Target, a nucleotidyltransferase substrate binding protein-like protein from Bacillota: MNNRDFQIISKIFKEIEVVEDLIVGFNLEKFSSDERTKRAVCMTIINIGELTKSLTEDFKDAYNNIPWKSIAGMRDITAHKYQTLKVGDVWVTILNDIPKLKVQLNEILKDVLD

Starting binder, a nanobody (VHH): EVQLVESGGGQVETGGSLRLSCQASGSTFSDYGMAWFRQRPGKEREFVATITSLDGLTTYGSSVKGRFTISRDNAKSTVYLQMNSLKPEDTAVYYCYALEWLRRSWGQGTQVTVSS

Backbone model:
Amino acid sequence: MNNRDFQIISKIFKEIEVVEDLIVGFNLEKFSSDERTKRAVCMTIINIGELTKSLTEDFKDAYNNIPWKSIAGMRDITAHKYQTLKVGDVWVTILNDIPKLKVQLNEILKDVLD
Amino acid sequence: EVQLVESGGGQVETGGSLRLSCQASGSTFSDYGMAWFRQRPGKEREFVATITSLDGLTTYGSSVKGRFTISRDNAKSTVYLQMNSLKPEDTAVYYCYALEWLRRSWGQGTQVTVSS
């Protein structure tokens, strides 16, 4: 793994930790009604998608079990269709997809330390 | 690409129970967060329940919490919605839904009608 891809993965991991912190103690109803938190989460998932676009193709091919194209596409959906973005879709993404990505990135980071 | 097919809809009396099923095909079911949404007459689709792929954690909309239960069987690539203590307000088309990174896949829906 080149150093640039390592730095990008580390930044994505930190953005995931930001999402987790933002939703501590939340359920869907609280999330739906909290404009501040919704906007902060949306900005954070935009950042994750942007960082994903900067990874090399060689890196994405080596870890092709991660849906890099879908993660990058999330940025475009969030940024361009915010007015029609459904809060339920964001909620499912942060409950289902974000934790899976965190596990996958943690395994990558552990391998590099060897 | 995941394809979703709902079943188990029908007509039921107030206070009754119904179990919906959603069969997934064409993709790795165990990778998807699965959910149920519904569209009541004249209303937008609303969230009903979701179940995560990693830990099987469940979340419910406030109007169904305590009455509905979502579950999944990864061996059968199926997600279920057990609906108890049904009310006329639960009358809707129920949609199965798979989500991956804000990309949605929907079933065609199954009608549930709760009569007084």
């Amino acid at each position: 793994m080149n150093n640039r891809d390592f730095q990008i993965i580390s930044k994505i991991f930190k953005e995931i930790e930001v999402v987790e912190d933002l939703i501590v103690g939340f359920n869907l109803e609280k999330f739906s009604s909290d404009e501040r938190t919704k906007r902060a989460v949306c900005m954070t998932i935009i950042n994750i998608g942007e960082l994903t676009k900067s990874l090399t193709e060689d890196f994405k091919d080596a870890y092709n079990n991660i849906p890099w194209k879908s993660i990058a596409g999330m940025r475009d959906i969030t940024a361009h269709k915010y007015q029609t973005l459904k809060v339920g879709d964001v909620w499912v993404t942060i409950l289902n997809d974000i934790p899976k990505l965190k596990v996958q990135l943690n395994e990558i980071l552990k391998d590099v330390l060897d | 690409e995941v394809q979703l097919v709902e079943s188990g809809g029908g007509q039921v009396e107030t206070g009754g129970s119904l179990r919906l099923s959603c069969q997934a095909s064409g993709s790795t079911f165990s990778d998807y967060g699965m959910a149920w949404f519904r569209q009541r007459p004249g209303k937008e689709r609303e969230f009903v329940a979701t179940i995560t792929s990693l830990d099987g954690l469940t979340t419910y909309g406030s109007s169904v919490k305590g009455r509905f239960t979502i579950s999944r069987d990864n061996a059968k690539s199926t997600v279920y919605l057990q609906m108890n203590s049904l009310k006329p307000e639960d009358t809707a088309v129920y949609y199965c839904y798979a989500l991956e990174w804000l990309r949605r896949s929907w079933g065609q829906g199954t009608q549930v009608t709760v009569s007084s």

Residues are numbered sequentially along each chain, without an antibody numbering scheme. The site was a largely helical face of the target. At the start, the binder's CDR3 lay across target P67, S70, I71, M74, I77 and the stretch from D89 to L101. CDR2 met target V92, L95 and N96, CDR1 reached target K100, and framework F47 rested on target L28.

All structures and binding effects here are model predictions, and none is an experimental finding. Every edit was made to the binder, and each mutant was built on and compared with the incumbent, the best design up to that point.

## E100R

The predicted change in binding for E100R was a large increase. In CDR3, the glutamate had packed against target P67 and hydrogen-bonded to S70, whereas arginine only grazed P67 and D97. Elsewhere, binder S53 gained a hydrogen bond to target K100, binder Y97 settled against target D89 and V92, and binder W101 lost target T93. Since arginine touched so little, the benefit may have come from removing a negative charge near target D97. This mutant became the incumbent.

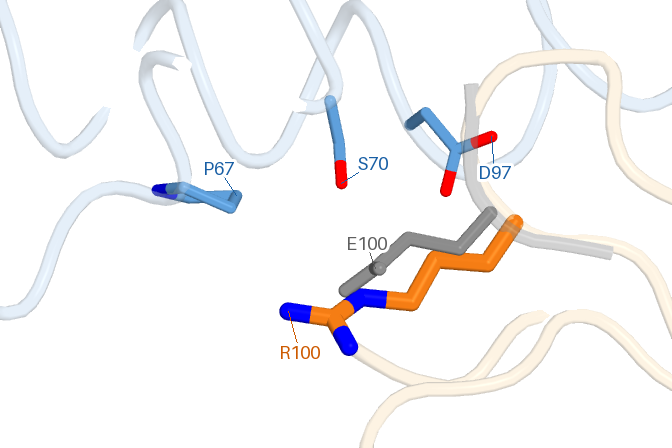
E100R beside target P67, S70 and D97, with the old side chain gray, the new one orange and target residues blue. In every panel, a dashed line is a polar contact in that particular model; the text follows the consensus of the predictions, so the two can differ.

## L54Q

The L54Q mutant, set against the incumbent, was a weaker predicted binder. Both side chains at this CDR2 position lay against target K100, but binder Y97 lost its contact with target V92. Leucine may suit the hydrocarbon stem of the lysine better than polar glutamine does. The edit was dropped.

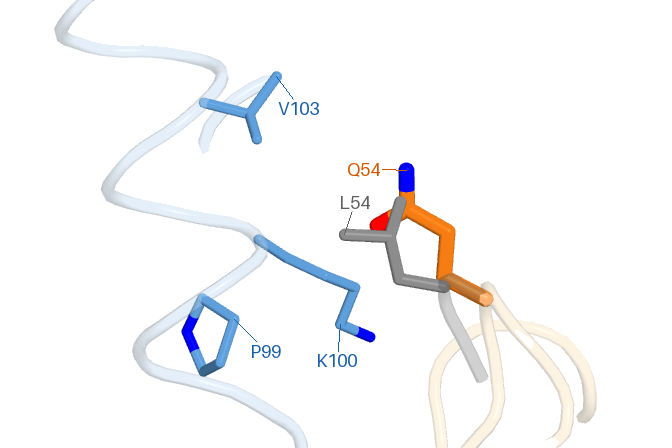
L54Q with target P99, K100 and V103.

## R103S

Relative to the incumbent, R103S made the modelled interaction weaker. The CDR3 arginine had rested on target I77, while serine kept no lasting contact. Arginine's long stem probably supplied nonpolar packing that serine was too short to replace, and R103 stayed.

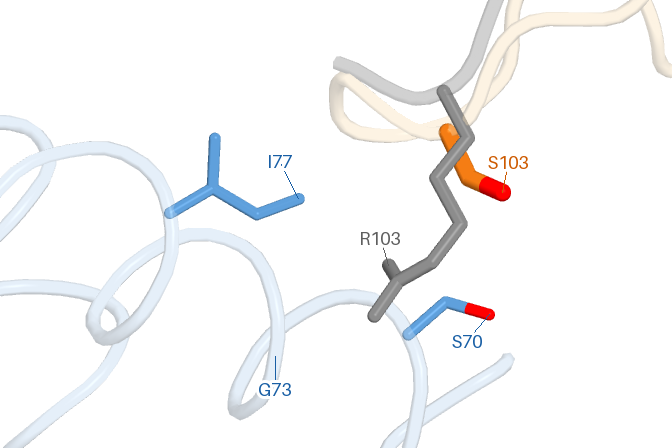
R103S with target S70, G73 and I77.

## R104S

With R104S, predicted binding went up. This CDR3 arginine had packed against target D89 and formed a salt bridge with it, while serine only brushed that residue. The contacts do not explain the gain, although an exposed salt bridge can return less than it costs to desolvate and immobilize a long side chain. The edit was carried forward.

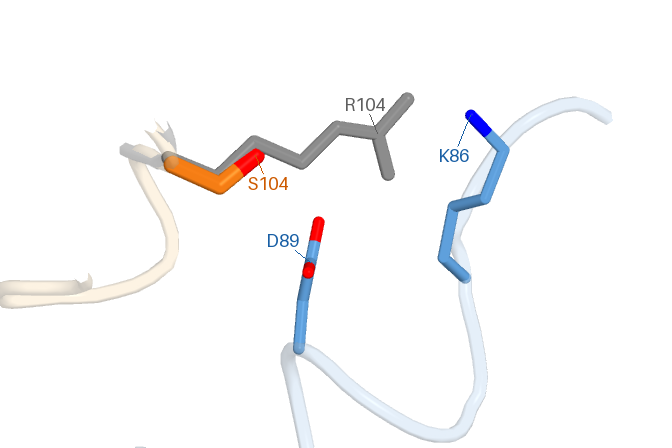
R104S with target K86 and D89.

## L99F

The L99F mutant was predicted to bind far more weakly than the incumbent. Leucine in CDR3 had touched target D89, V92 and T93, whereas phenylalanine met V92 and N96. Binder Y97 also lost target V92, and binder L102 lost target D89. The ring was probably too bulky to fit without disturbing its neighbours, and it was rejected.

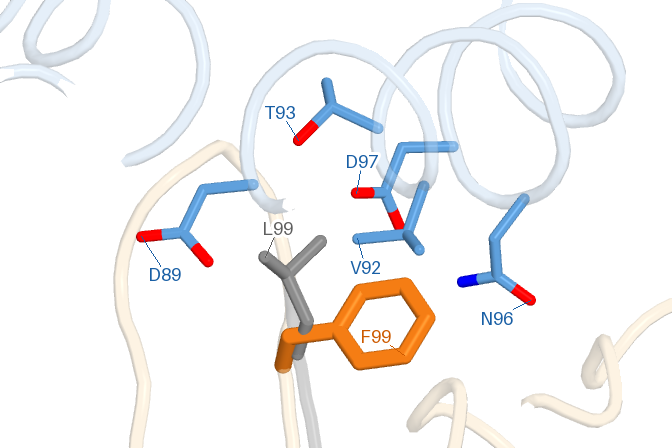
L99F with target D89, V92, T93, N96 and D97.

## G33E

For G33E, the computed change in binding was a large decrease. The CDR1 glycine had hardly touched target V92 and N96. Glutamate pressed against target N96 and D97 and formed a salt bridge with K100, but brought its charge close to that of D97. Binder S53 lost its hydrogen bonds to target N96, and binder T52 lost target L95, although binder T50 and T59 picked up contacts with those residues. Repulsion and crowding likely outweighed the salt bridge, and glycine stayed.

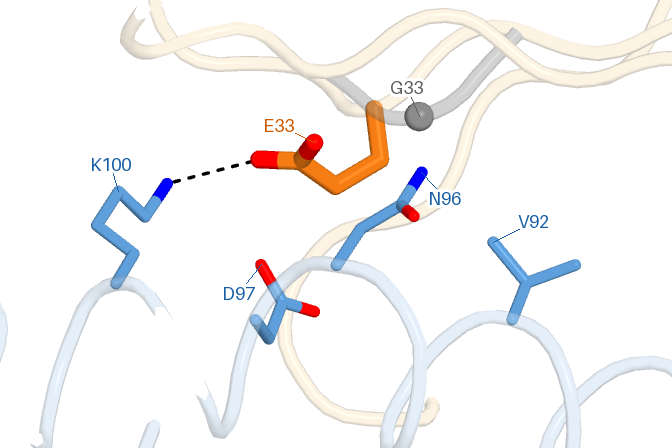
G33E with target V92, N96, D97 and K100.

## T52F

Set against the incumbent, T52F gave a weaker binder in the model. The CDR2 threonine had packed on target L95 and N96, while phenylalanine lay on V92 and L95. Binder W101 gained target I98, but binder Y97 lost target V92, suggesting that the new ring displaced a useful contact. The edit was not kept.

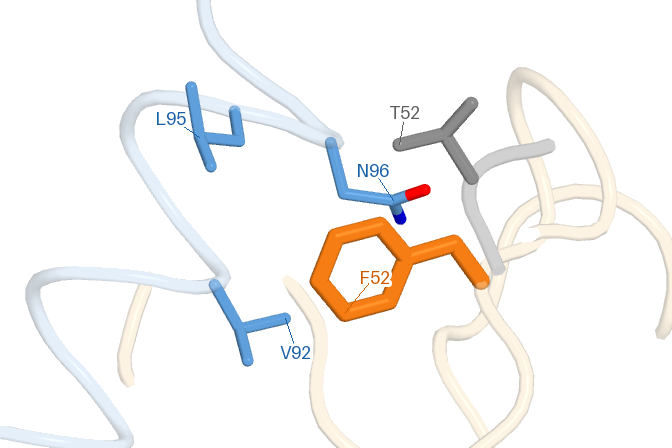
T52F with target V92, L95 and N96.

## L99G

Relative to the incumbent, L99G made the predicted interaction stronger. Glycine gave up leucine's packing on target D89, V92 and T93 and only skimmed V92 and N96, while binder L102 lost target D89. Lost contacts cannot account for a gain. Read alongside L99F, however, the result suggests that bulk here hindered the seating of CDR3. This mutant became the incumbent.

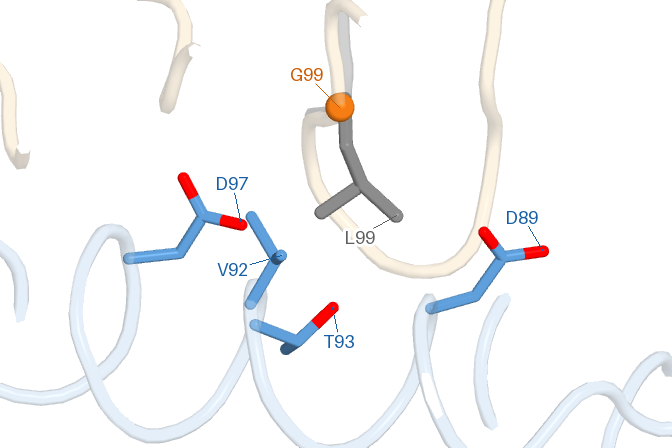
L99G with target D89, V92, T93 and D97.

## S104Y

With S104Y, modelled binding went down sharply. In the current incumbent, this CDR3 serine hydrogen-bonded to target D89. Tyrosine replaced that bond with packing, and binder Y97 and L102 also closed against target D89. Covering a carboxylate while removing its hydrogen-bond partner is probably costly. Serine, which had now outperformed two larger residues, stayed.

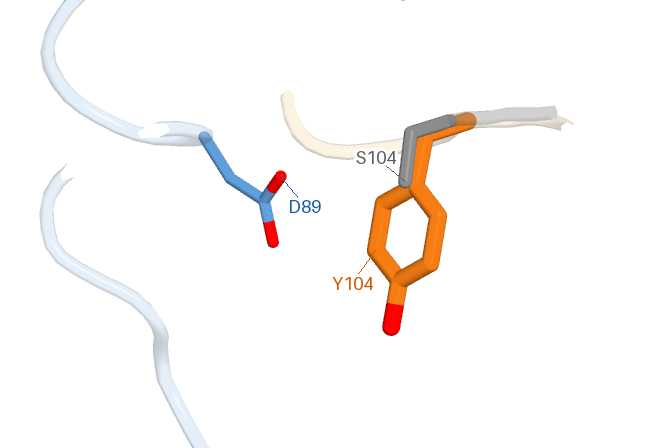
S104Y with target D89.

## R100S

The R100S mutant was predicted to bind about as strongly as the incumbent. Arginine and serine alike made only glancing contact with target D97. This supported the idea that the earlier gain came from losing glutamate, with little need for a positive charge. The incumbent kept R100.

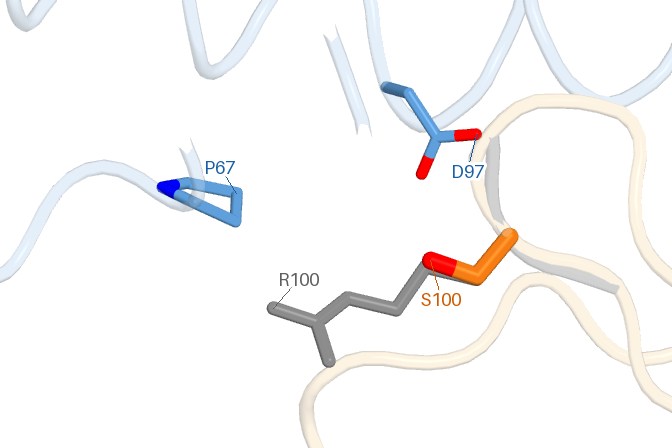
R100S with target P67 and D97.

## Y97L

The predicted effect of Y97L was a large decrease in binding. The CDR3 tyrosine had hydrogen-bonded to target D89 and packed on V92, and leucine scarcely reached either. Tyrosine appears to serve these adjacent polar and nonpolar residues at once, through its hydroxyl and its ring. It was retained.

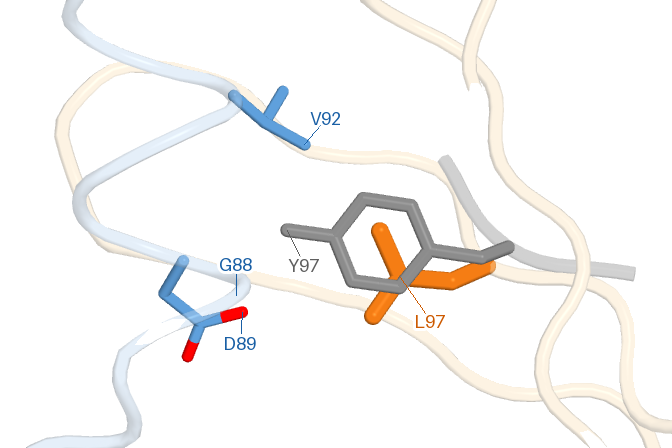
Y97L with target G88, D89 and V92.

## S53R

The S53R mutant was a weaker computed binder than the incumbent. The CDR2 backbone still bonded to target N96, but serine's side-chain hydrogen bonds to N96 and K100 gave way to packing. Arginine also put a positive charge beside target K100, and binder D31 lost its backbone bond to that lysine. Repulsion and bulk were the likely causes, and the edit was dropped.

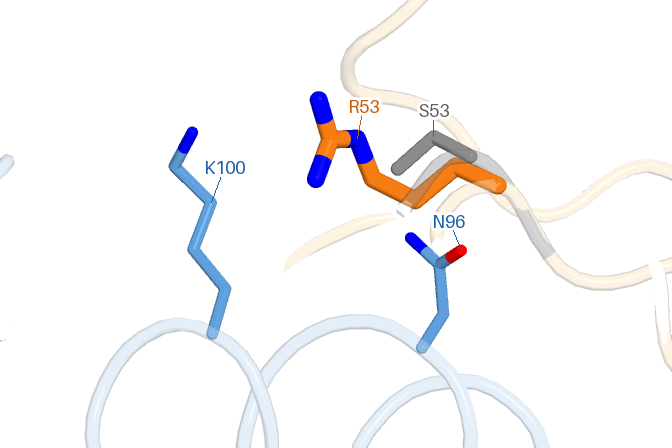
S53R with target N96 and K100.

## D31E

Relative to the incumbent, D31E left the predicted interaction about the same. This CDR1 position hydrogen-bonded to target N96 and K100 through its backbone, which either acidic residue could do. The incumbent kept D31.

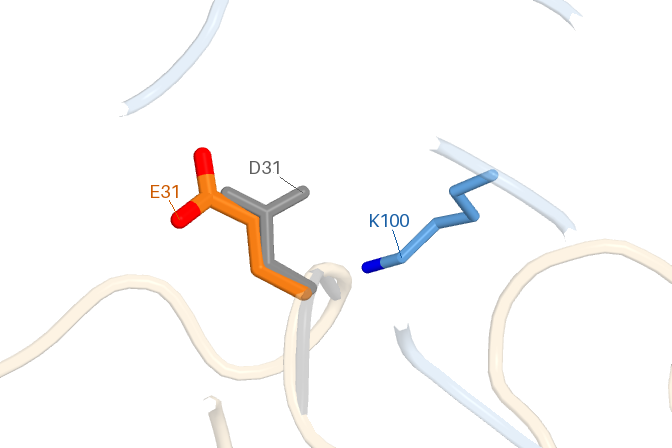
D31E with target K100.

## T50Y

With T50Y, predicted binding went down. The CDR2 threonine had only brushed target L95, whereas tyrosine packed on V92 and L95. However, binder T52 lost target L95, and framework S62 lost its hydrogen bonds to target E29. The ring may have pushed this side of the binder away, and it was not kept.

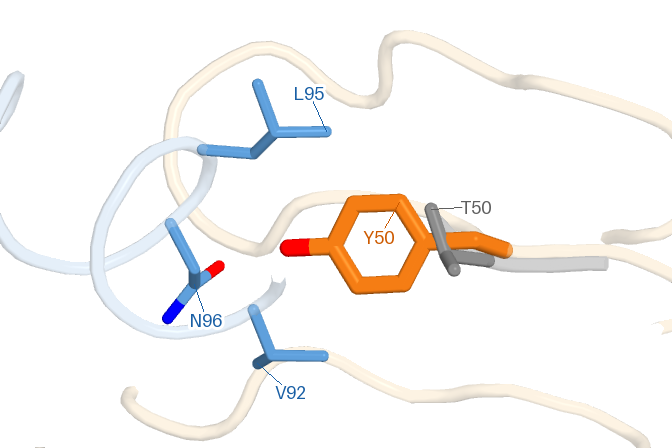
T50Y with target V92, L95 and N96.

## S53G

The S53G mutant bound about as strongly as the incumbent in the model. Glycine kept the backbone bond to target N96 but lost the side-chain bonds to N96 and K100, which therefore seemed to add little. Taken with S53R, this suggests that staying small mattered more than having a hydroxyl. S53 remained.

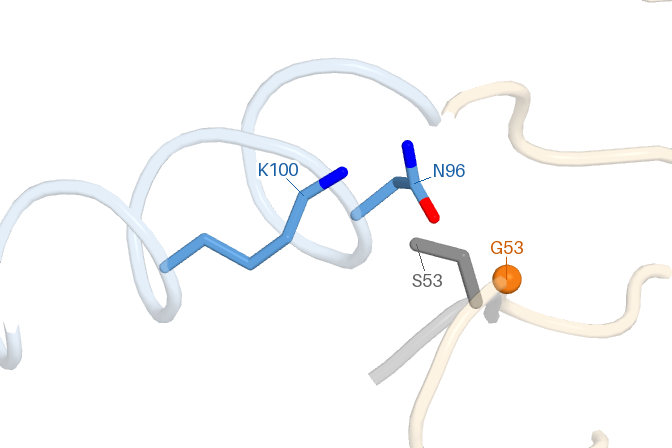
S53G with target N96 and K100.

## W101I

The computed change in binding for W101I was a decrease. Isoleucine preserved this CDR3 position's packing on target P67, S70, I71, M74 and D97, along with the backbone bond to D97. It did not reach target L101, however, and binder R103 lost target I77. The larger indole probably filled this mostly nonpolar pocket better, and tryptophan stayed.

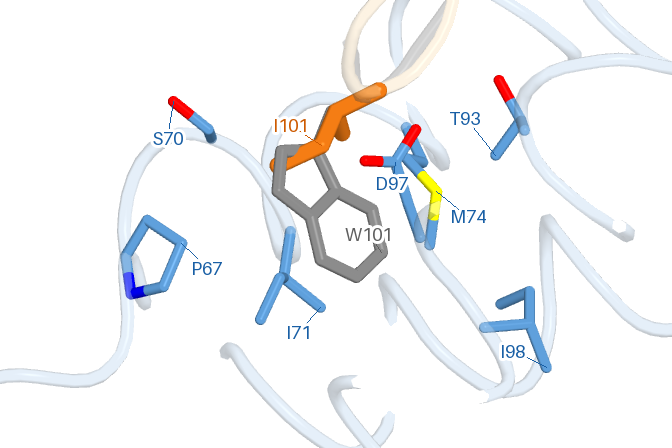
W101I with target P67, S70, I71, M74, T93, D97 and I98.

## R100G

Set against the incumbent, R100G gave a weaker predicted binder. Glycine, like arginine, only grazed target D97, and binder L102 gained a contact with target I45, so the contacts leave the loss unexplained. Since serine was tolerated, a second glycine next to binder G99 may have made CDR3 too flexible. The edit was rejected.

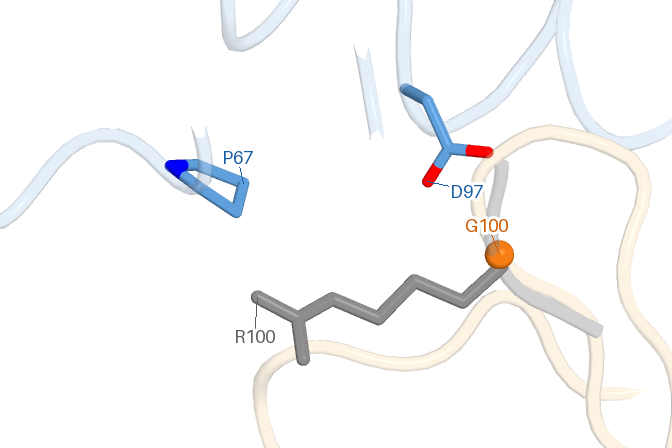
R100G with target P67 and D97.

## What the predictions favor

The best design overall was E100R+R104S+L99G, with far stronger predicted binding than the start and a confidently modelled interface.

Final sequence: EVQLVESGGGQVETGGSLRLSCQASGSTFSDYGMAWFRQRPGKEREFVATITSLDGLTTYGSSVKGRFTISRDNAKSTVYLQMNSLKPEDTAVYYCYAGRWLRSSWGQGTQVTVSS

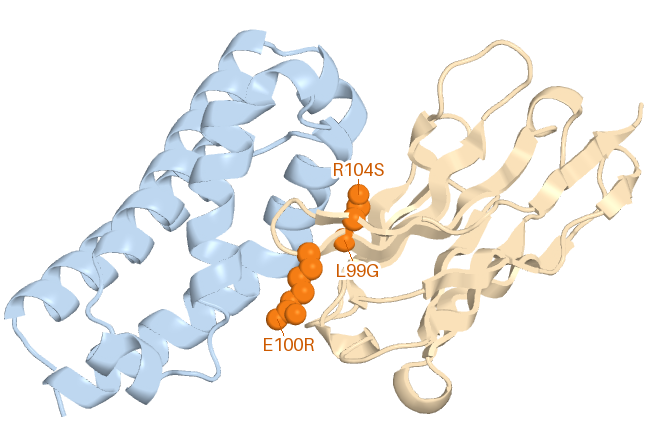
The final complex, with the target pale blue, the binder pale orange and the side chains that differ from the start as orange spheres.

The predictions favored a CDR3 that carried the interface with a few well-placed large residues. Binder W101 filled the pocket around target I71, M74 and L101, Y97 spanned target D89 and V92, and R103 reached target I77. Binder L102, never edited, covered target M74, I77, V90 and T93. Between these anchors, the model preferred glycine at binder position 99, a small hydrogen-bonding serine at 104, and arginine or serine over glutamate or glycine at 100.

Around target N96 and K100, the predictions favored backbone hydrogen bonds from binder positions 31 and 53, small residues at 33 and 53, and nonpolar leucine at 54. Framework F47 and S62, also untested, met target L28 and E29. The changes to avoid were aromatic rings at binder positions 50, 52, 99 and 104, negative charge near target D97, and positive charge near target K100.